# Binder mutations at the surface of a fibronectin type-III domain

The target is a fibronectin type-III domain-containing protein from Xiphophorus maculatus.

Target sequence: GVKQVVTNLSVFNVTTSSLFVYWTKPKGNSSFYRVHWKGGRINDQINVSETSLTISNLTAGEQYTITVSAVAADKLTEGKSETVVIYTSK

Starting minibinder sequence: SEAELYAAIDELLAGESPRLRRRVRRAAARKDFDRFARLIVRPLMEIDEERMRRLHRRLQRGVEEARQ

The predicted pose of the binder on its target:
Amino acid sequence: GVKQVVTNLSVFNVTTSSLFVYWTKPKGNSSFYRVHWKGGRINDQINVSETSLTISNLTAGEQYTITVSAVAADKLTEGKSETVVIYTSK
Amino acid sequence: SEAELYAAIDELLAGESPRLRRRVRRAAARKDFDRFARLIVRPLMEIDEERMRRLHRRLQRGVEEARQ
């Protein structure tokens, strides 16, 4: 199968409690994307079929590490993840 | 500046329907930046990477200035 590498992971519209993240779909067919975020006591993830997500209920003034990877149609092939680090507004 | 935000919006949406352009501009004018972000994702991802990065930066700066 085609490599499942997300690109251009970008963060937009950062507030005290939320942020919007989006990325470019990799070449090939993906079943879904896994989005993981960790900061303070928050360590959570969700699977989405779209290439963007609003992450809510975040702690203000906190550093978050956000990781996105594509999961191939066979659900067994790991795509390379991309990571961004961002602080929410105080 | 506000003018710079709308210039970036118009550049991004030049090939899109007038309806989408109006919706995006309305969201920006209302400072509904969550709706704004959701509306521009597809157009941003359909242009080449260099243009995408440049427009993203302009749009992000415009949103930050409008929020202040």

All structures and effects described here are computed, so each outcome reflects a prediction and has no laboratory measurement behind it.

## Helix 4 and the target's Phe12 strand

The first design introduces L59F into the starting binder, and the predicted effect is negative. In the baseline, Leu59 on helix 4 rests against Phe12, a strand residue of the target. The mutant cannot be placed on the target with confidence, so its contacts are unknown. Phenylalanine is also hydrophobic, but its larger, rigid ring may fit this space less well.

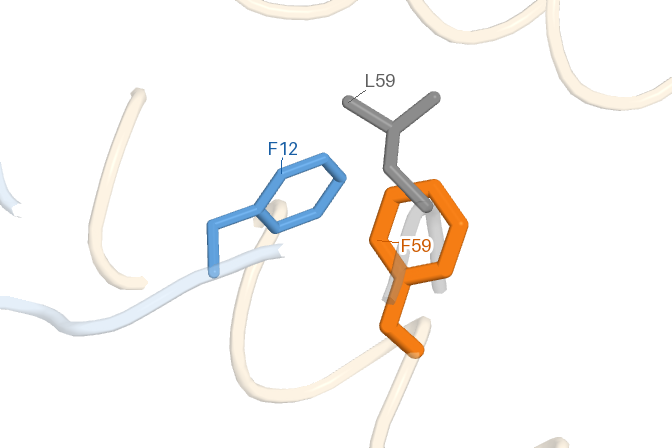
L59F, overlaid on the earlier design's pose beside target Phe12, with the old side chain in gray, the new one in orange and target residues in blue. Throughout, dashed lines are the polar contacts of just the one model drawn; the description keeps to bonds found in a majority of the models.

H56M has a negative predicted effect. The binder's His56 lies against target Phe12 and Tyr22 and forms a hydrogen bond with the tyrosine. No reliable bound structure emerges with methionine, which has neither the ring nor the polar nitrogens that probably suit histidine to this site.

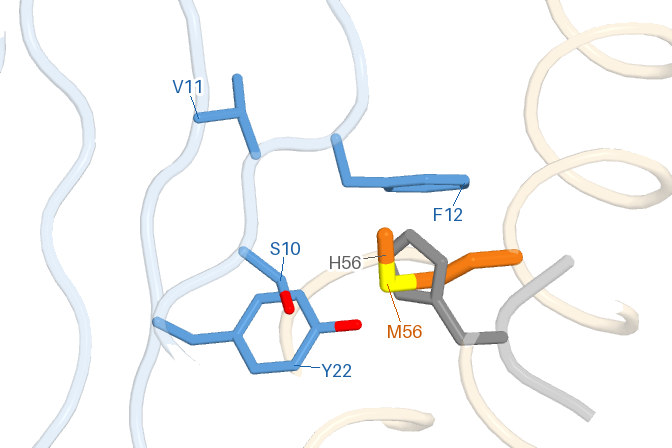
H56M with target Ser10, Val11, Phe12 and Tyr22.

For Q60M, the predicted effect is negative. Gln60, one helical turn along, also contacts the target's Phe12, and its replacement leaves the binding arrangement uncertain. A more hydrophobic side chain is thus no guaranteed gain beside an aromatic residue, though the contacts do not reveal why.

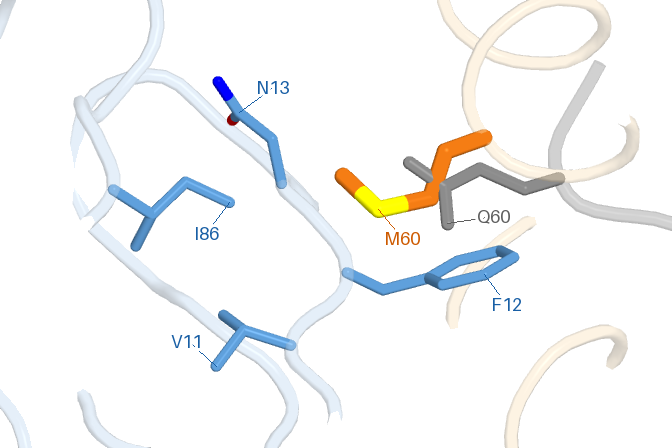
Q60M with target Val11, Phe12, Asn13 and Ile86.

## Helix 3 at the target's Asn13 loop

Replacing the binder's Phe33 with leucine, F33L, gives a negative predicted effect. Phe33 on helix 3 only grazes Asn13 in a target loop, yet the model cannot settle on a complex for the mutant. So faint a contact hardly explains the loss, and the ring may instead support the binder's own structure.

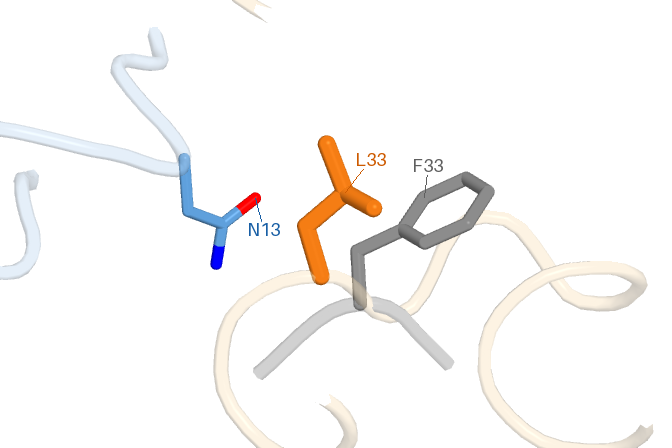
F33L beside target Asn13.

## The region around target Asn8 and Tyr22

The predicted effect of M52R is large and positive. Met52 on helix 4 contacts only the target's loop residue Asn8. Arginine keeps that contact and adds hydrogen bonds to Ser10 and Tyr22 on the target's strands, while the binder's Met45 comes to rest against target Thr24. The likely advantage is a long side chain whose guanidinium tip can donate hydrogen bonds to hydroxyl groups, which methionine cannot do. This design becomes the baseline.

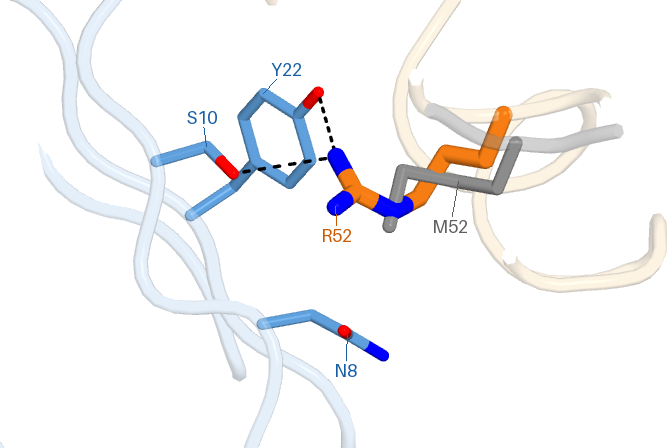
M52R with target Asn8, Ser10 and Tyr22.

H56M, now made alongside Arg52, has a strongly negative predicted effect. In this baseline His56 hydrogen-bonds to the backbone of target Val11 as well as to Tyr22, and still lies against Phe12 and Tyr22. The methionine design again lacks a dependable placement, suggesting that Arg52 cannot make up for the histidine's polar contacts.

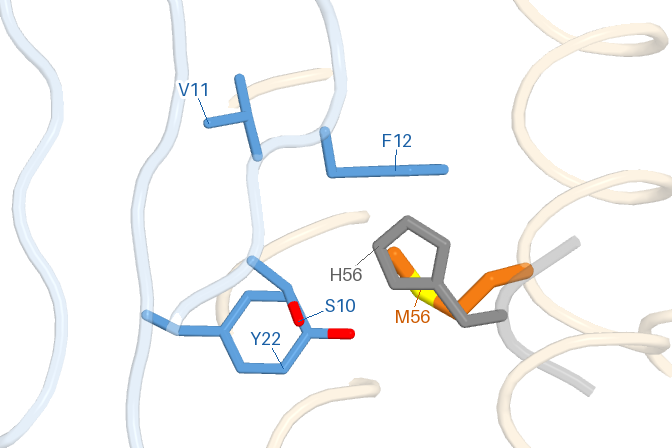
H56M among target Ser10, Val11, Phe12 and Tyr22.

With E49S, the predicted effect is negative. Glu49 on helix 4 brushes the target's Asn8, whereas the shorter serine makes no consistent contact with the target. Lost reach may contribute, as may serine's weaker tendency to form a helix.

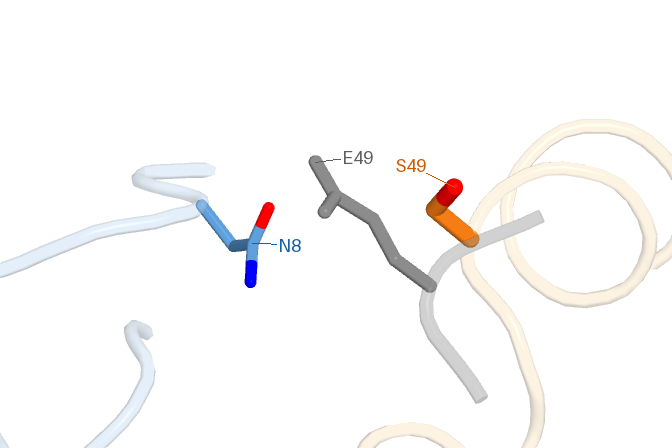
E49S beside target Asn8.

## Helices 3 and 4 across the aromatic patch

A37M produces a large negative predicted effect. Ala37 on helix 3 sits against the target's Phe12 and Phe20. Methionine touches both and extends to Tyr22, and the binder's Arg67 gains a hydrogen bond to the backbone of target Val14. However, the binder's Phe36 and Ile40 both lose contact with Phe12. The larger side chain probably props the helix away from a surface that alanine lets it approach closely.

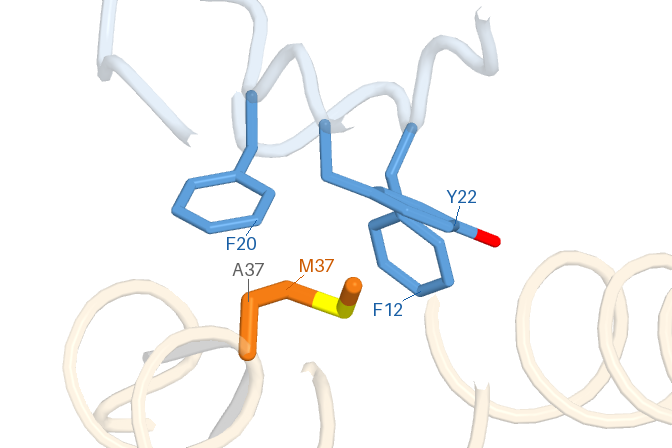
A37M with target Phe12, Phe20 and Tyr22.

The H56F design shows a strongly negative predicted effect. Phenylalanine preserves an aromatic ring but cannot reproduce the histidine's hydrogen bonds to target Tyr22 and the Val11 backbone. The resulting complex is too uncertain to interpret, and a ring alone appears insufficient here.

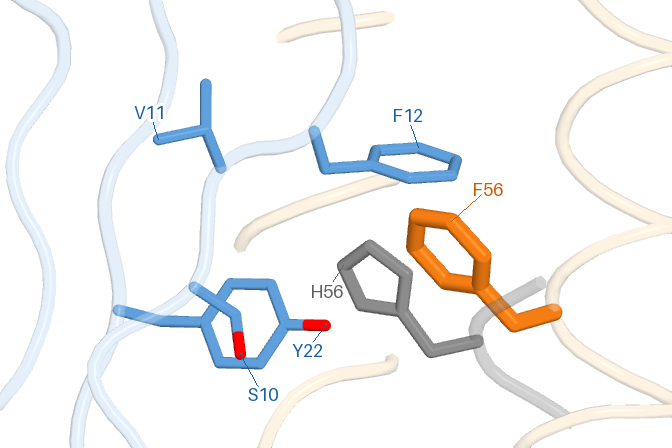
H56F with target Ser10, Val11, Phe12 and Tyr22.

For L44M, the predicted effect is negative. Leu44 on helix 3 makes only glancing contact with the target's Tyr22, and the same is true of methionine. The contacts leave this difference unexplained.

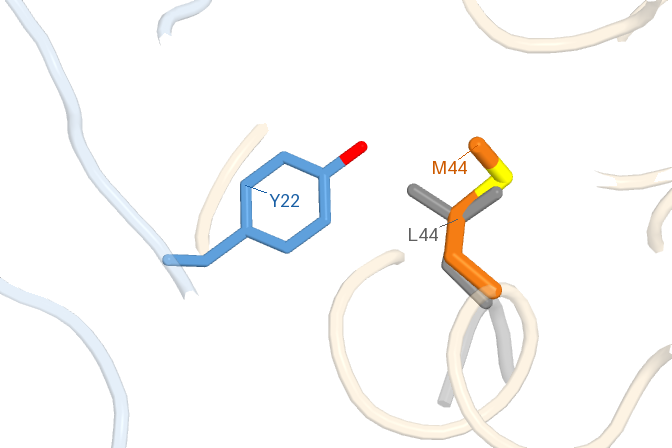
L44M beside target Tyr22.

## The end of helix 4 and the target's Val11 to Val14 segment

E64D has a positive predicted effect. Glu64, near the binder's C terminus, has no persistent contact with the target, while aspartate lightly touches Val14 in a target loop. The mutation keeps the negative charge and shortens the side chain by one methylene group. The marginal new contact does not clearly account for the gain. Asp64 joins Arg52 in the baseline.

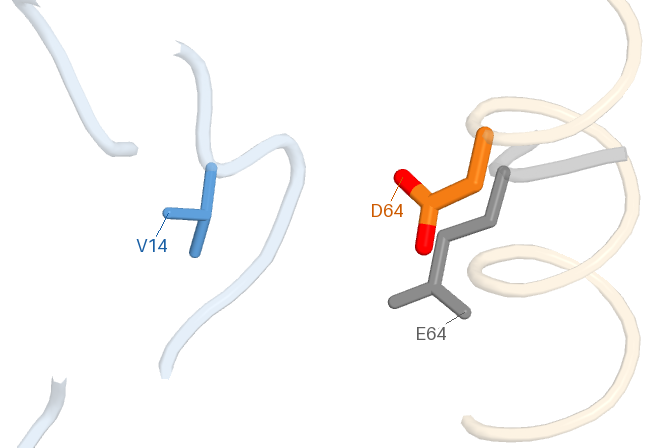
E64D beside target Val14.

H56L gives a large negative predicted effect. Leucine stays against target Phe12 but loses the contact with Tyr22 and the hydrogen bonds to Tyr22 and the Val11 backbone. Elsewhere, the binder's Arg38 settles against target Phe20, and its Gln60 contacts target Asn13 and hydrogen-bonds to that residue's backbone, without offsetting the loss. Methionine, phenylalanine and leucine all lack histidine's polar nitrogens, which points to hydrogen bonding as the requirement at position 56.

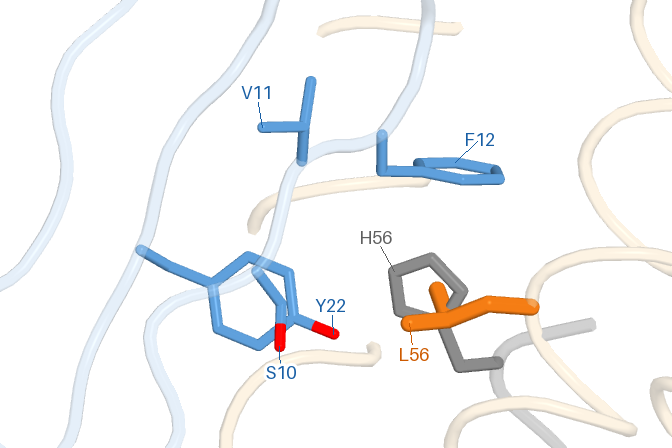
H56L with target Ser10, Val11, Phe12 and Tyr22.

## Helix 3 along the target's loops and strands

The predicted effect of F33I is strongly negative. Isoleucine contacts target Asn13 more fully than phenylalanine does, and the binder's Gln60 gains a hydrogen bond to the Asn13 backbone. These additions do not explain the decline. As with leucine, removal of the ring may matter more than what the replacement touches.

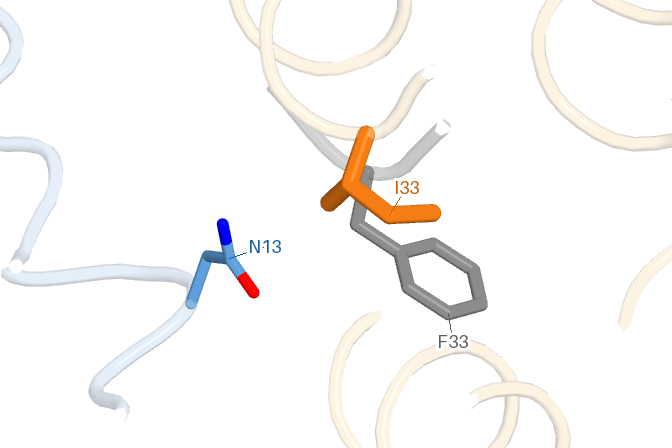
F33I beside target Asn13.

With M45L, the predicted effect is positive. Met45 on helix 3 lies against the target's loop residue Thr24, whereas leucine rests against Tyr22 and Trp23. A compact, branched hydrophobic side chain plausibly fits these aromatic residues better than flexible methionine does. The mutation is carried forward, so the baseline now contains Leu45, Arg52 and Asp64.

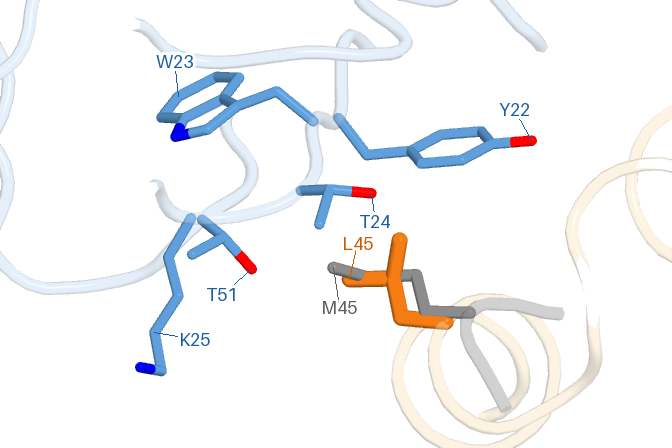
M45L with target Tyr22, Trp23, Thr24, Lys25 and Thr51.

L45R, at the same position, has a large negative predicted effect. Arginine forms a hydrogen bond to target Thr51 but gives up the leucine's contacts with Tyr22 and Trp23. The binder's Arg52 also loses contact with target Asn8, although the backbone of its Phe33 gains a hydrogen bond to target Asn13. Position 45 seems to need nonpolar packing that these polar contacts cannot replace.

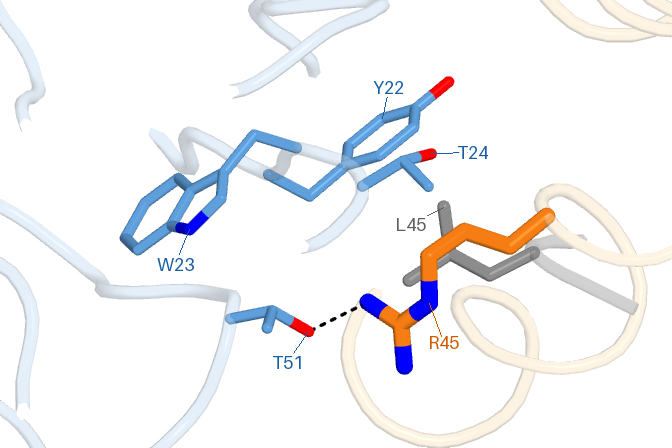
L45R with target Tyr22, Trp23, Thr24 and Thr51.

R38K is neutral in its predicted effect, and the baseline keeps arginine. Arg38 on helix 3 skims the target's Phe20, and lysine skims both Phe20 and Thr54. Both side chains are long and positively charged, which probably makes them interchangeable at such a peripheral position.

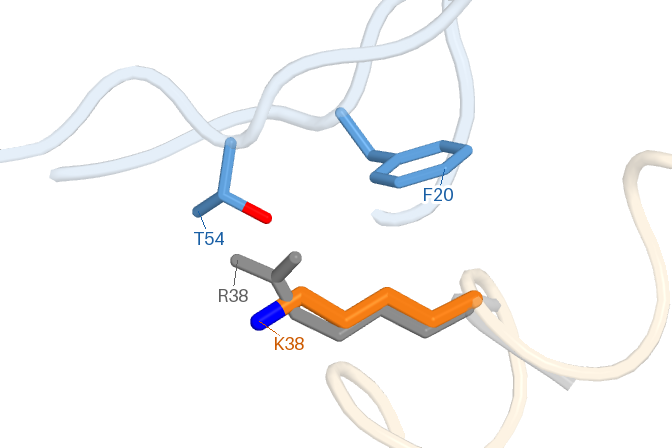
R38K with target Phe20 and Thr54.

For F33Q, the predicted effect is large and negative. Glutamine, like phenylalanine, makes only faint contact with target Asn13, and its amide forms no hydrogen bond there. The binder's Arg38 gains contact with target Phe20, while its Asp34 no longer rests against target Thr54. A polar replacement for the ring may shift this end of helix 3.

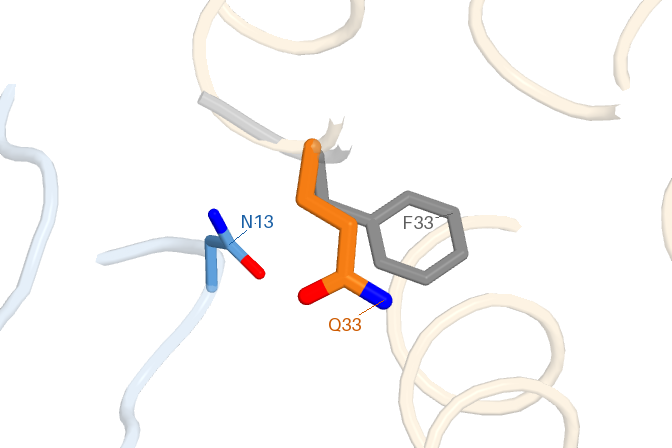
F33Q beside target Asn13.

F33L, repeated on the current baseline, has a negative predicted effect. Leucine grazes target Asn13 much as phenylalanine does, and the binder's Arg38 and Arg67 gain contacts with target Phe20 and Thr15, respectively. The loss is smaller than with isoleucine or glutamine, but all three fall short of phenylalanine. Contacts with the target do not explain this preference, leaving a structural role for the ring as a possibility.

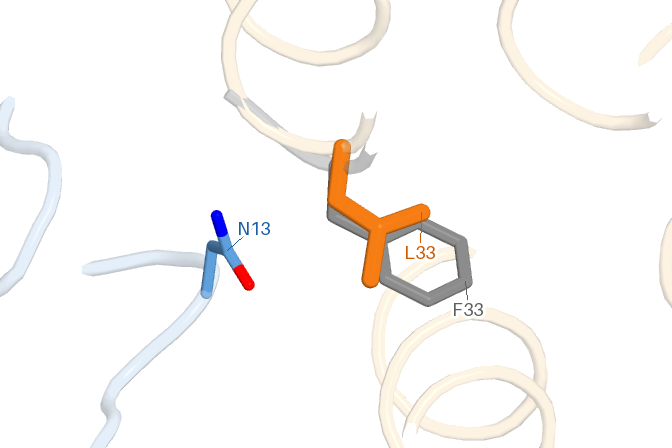
F33L next to target Asn13.

## Helix 4 between target Phe12 and Val14

The V63Y design has a strongly negative predicted effect. Val63 on helix 4 sits against the target's Phe12, whereas tyrosine leaves that ring and only brushes Val14. The binder's Ala37 also loses contact with Phe12, and its Arg67 loses a hydrogen bond to target Asn13. New contacts from binder Arg38 to target Phe20 and from binder Gln60 to target Asn13 do not compensate. Tyrosine is probably too bulky for the space that valine fills.

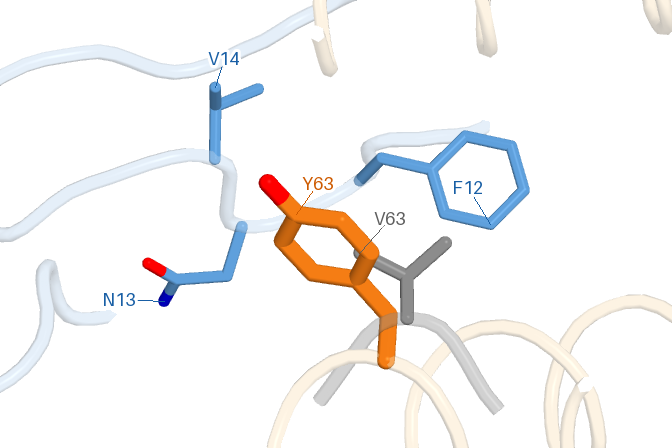
V63Y with target Phe12, Asn13 and Val14.

## The resulting complex

The best design combines M45L, M52R and E64D. Its predicted improvement over the starting binder is large, and its interface is modelled with confidence.

Final binder sequence: SEAELYAAIDELLAGESPRLRRRVRRAAARKDFDRFARLIVRPLLEIDEERRRRLHRRLQRGVDEARQ

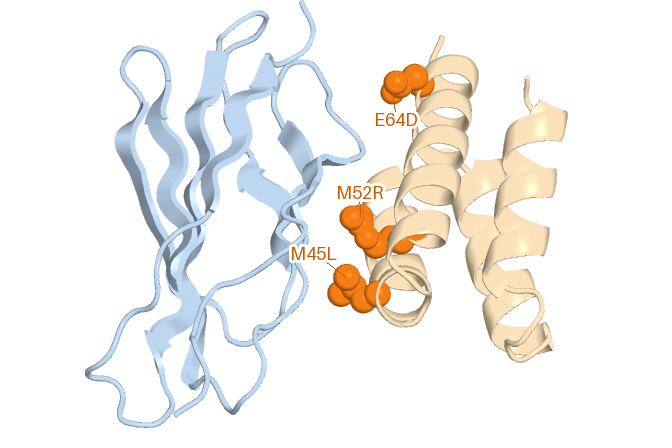
The whole final complex, with the target in pale blue, the binder in pale orange and the side chains that differ from the start as orange spheres.

## What the predictions favor against this target

The predictions favor a close, largely hydrophobic fit over the target's Phe12, Phe20 and Tyr22. Target Phe12 is surrounded by the binder's Phe36, Ala37 and Ile40 from helix 3 and His56, Leu59, Gln60 and Val63 from helix 4. The modelled fit is better with a small residue at binder position 37 and compact aliphatic residues at 59 and 63 than with the larger ones tried, and glutamine is preferred to methionine at 60. Binder Val41 covers target Phe20 and Tyr22, while leucine at position 45 extends the nonpolar contact to Trp23.

Beside this patch, the predictions favor hydrogen-bonding side chains: arginine at binder position 52 for target Ser10 and Tyr22, and histidine at 56 for Tyr22 and the Val11 backbone. Binder Asp34 and Arg67 hydrogen-bond to target Thr54 and Asn13, although neither position is tested by mutation. Among the binder's lightly contacting positions, Phe33, Leu44, Glu49 and Asp64 are preferred to the alternatives tried, and position 38 accepts arginine or lysine.

The changes to avoid, according to these predictions, are added bulk around target Phe12, nonpolar replacements for binder His56, arginine at position 45 and loss of the ring at position 33. New contacts at the edge of the interface do not make up for lost packing or hydrogen bonds at its center.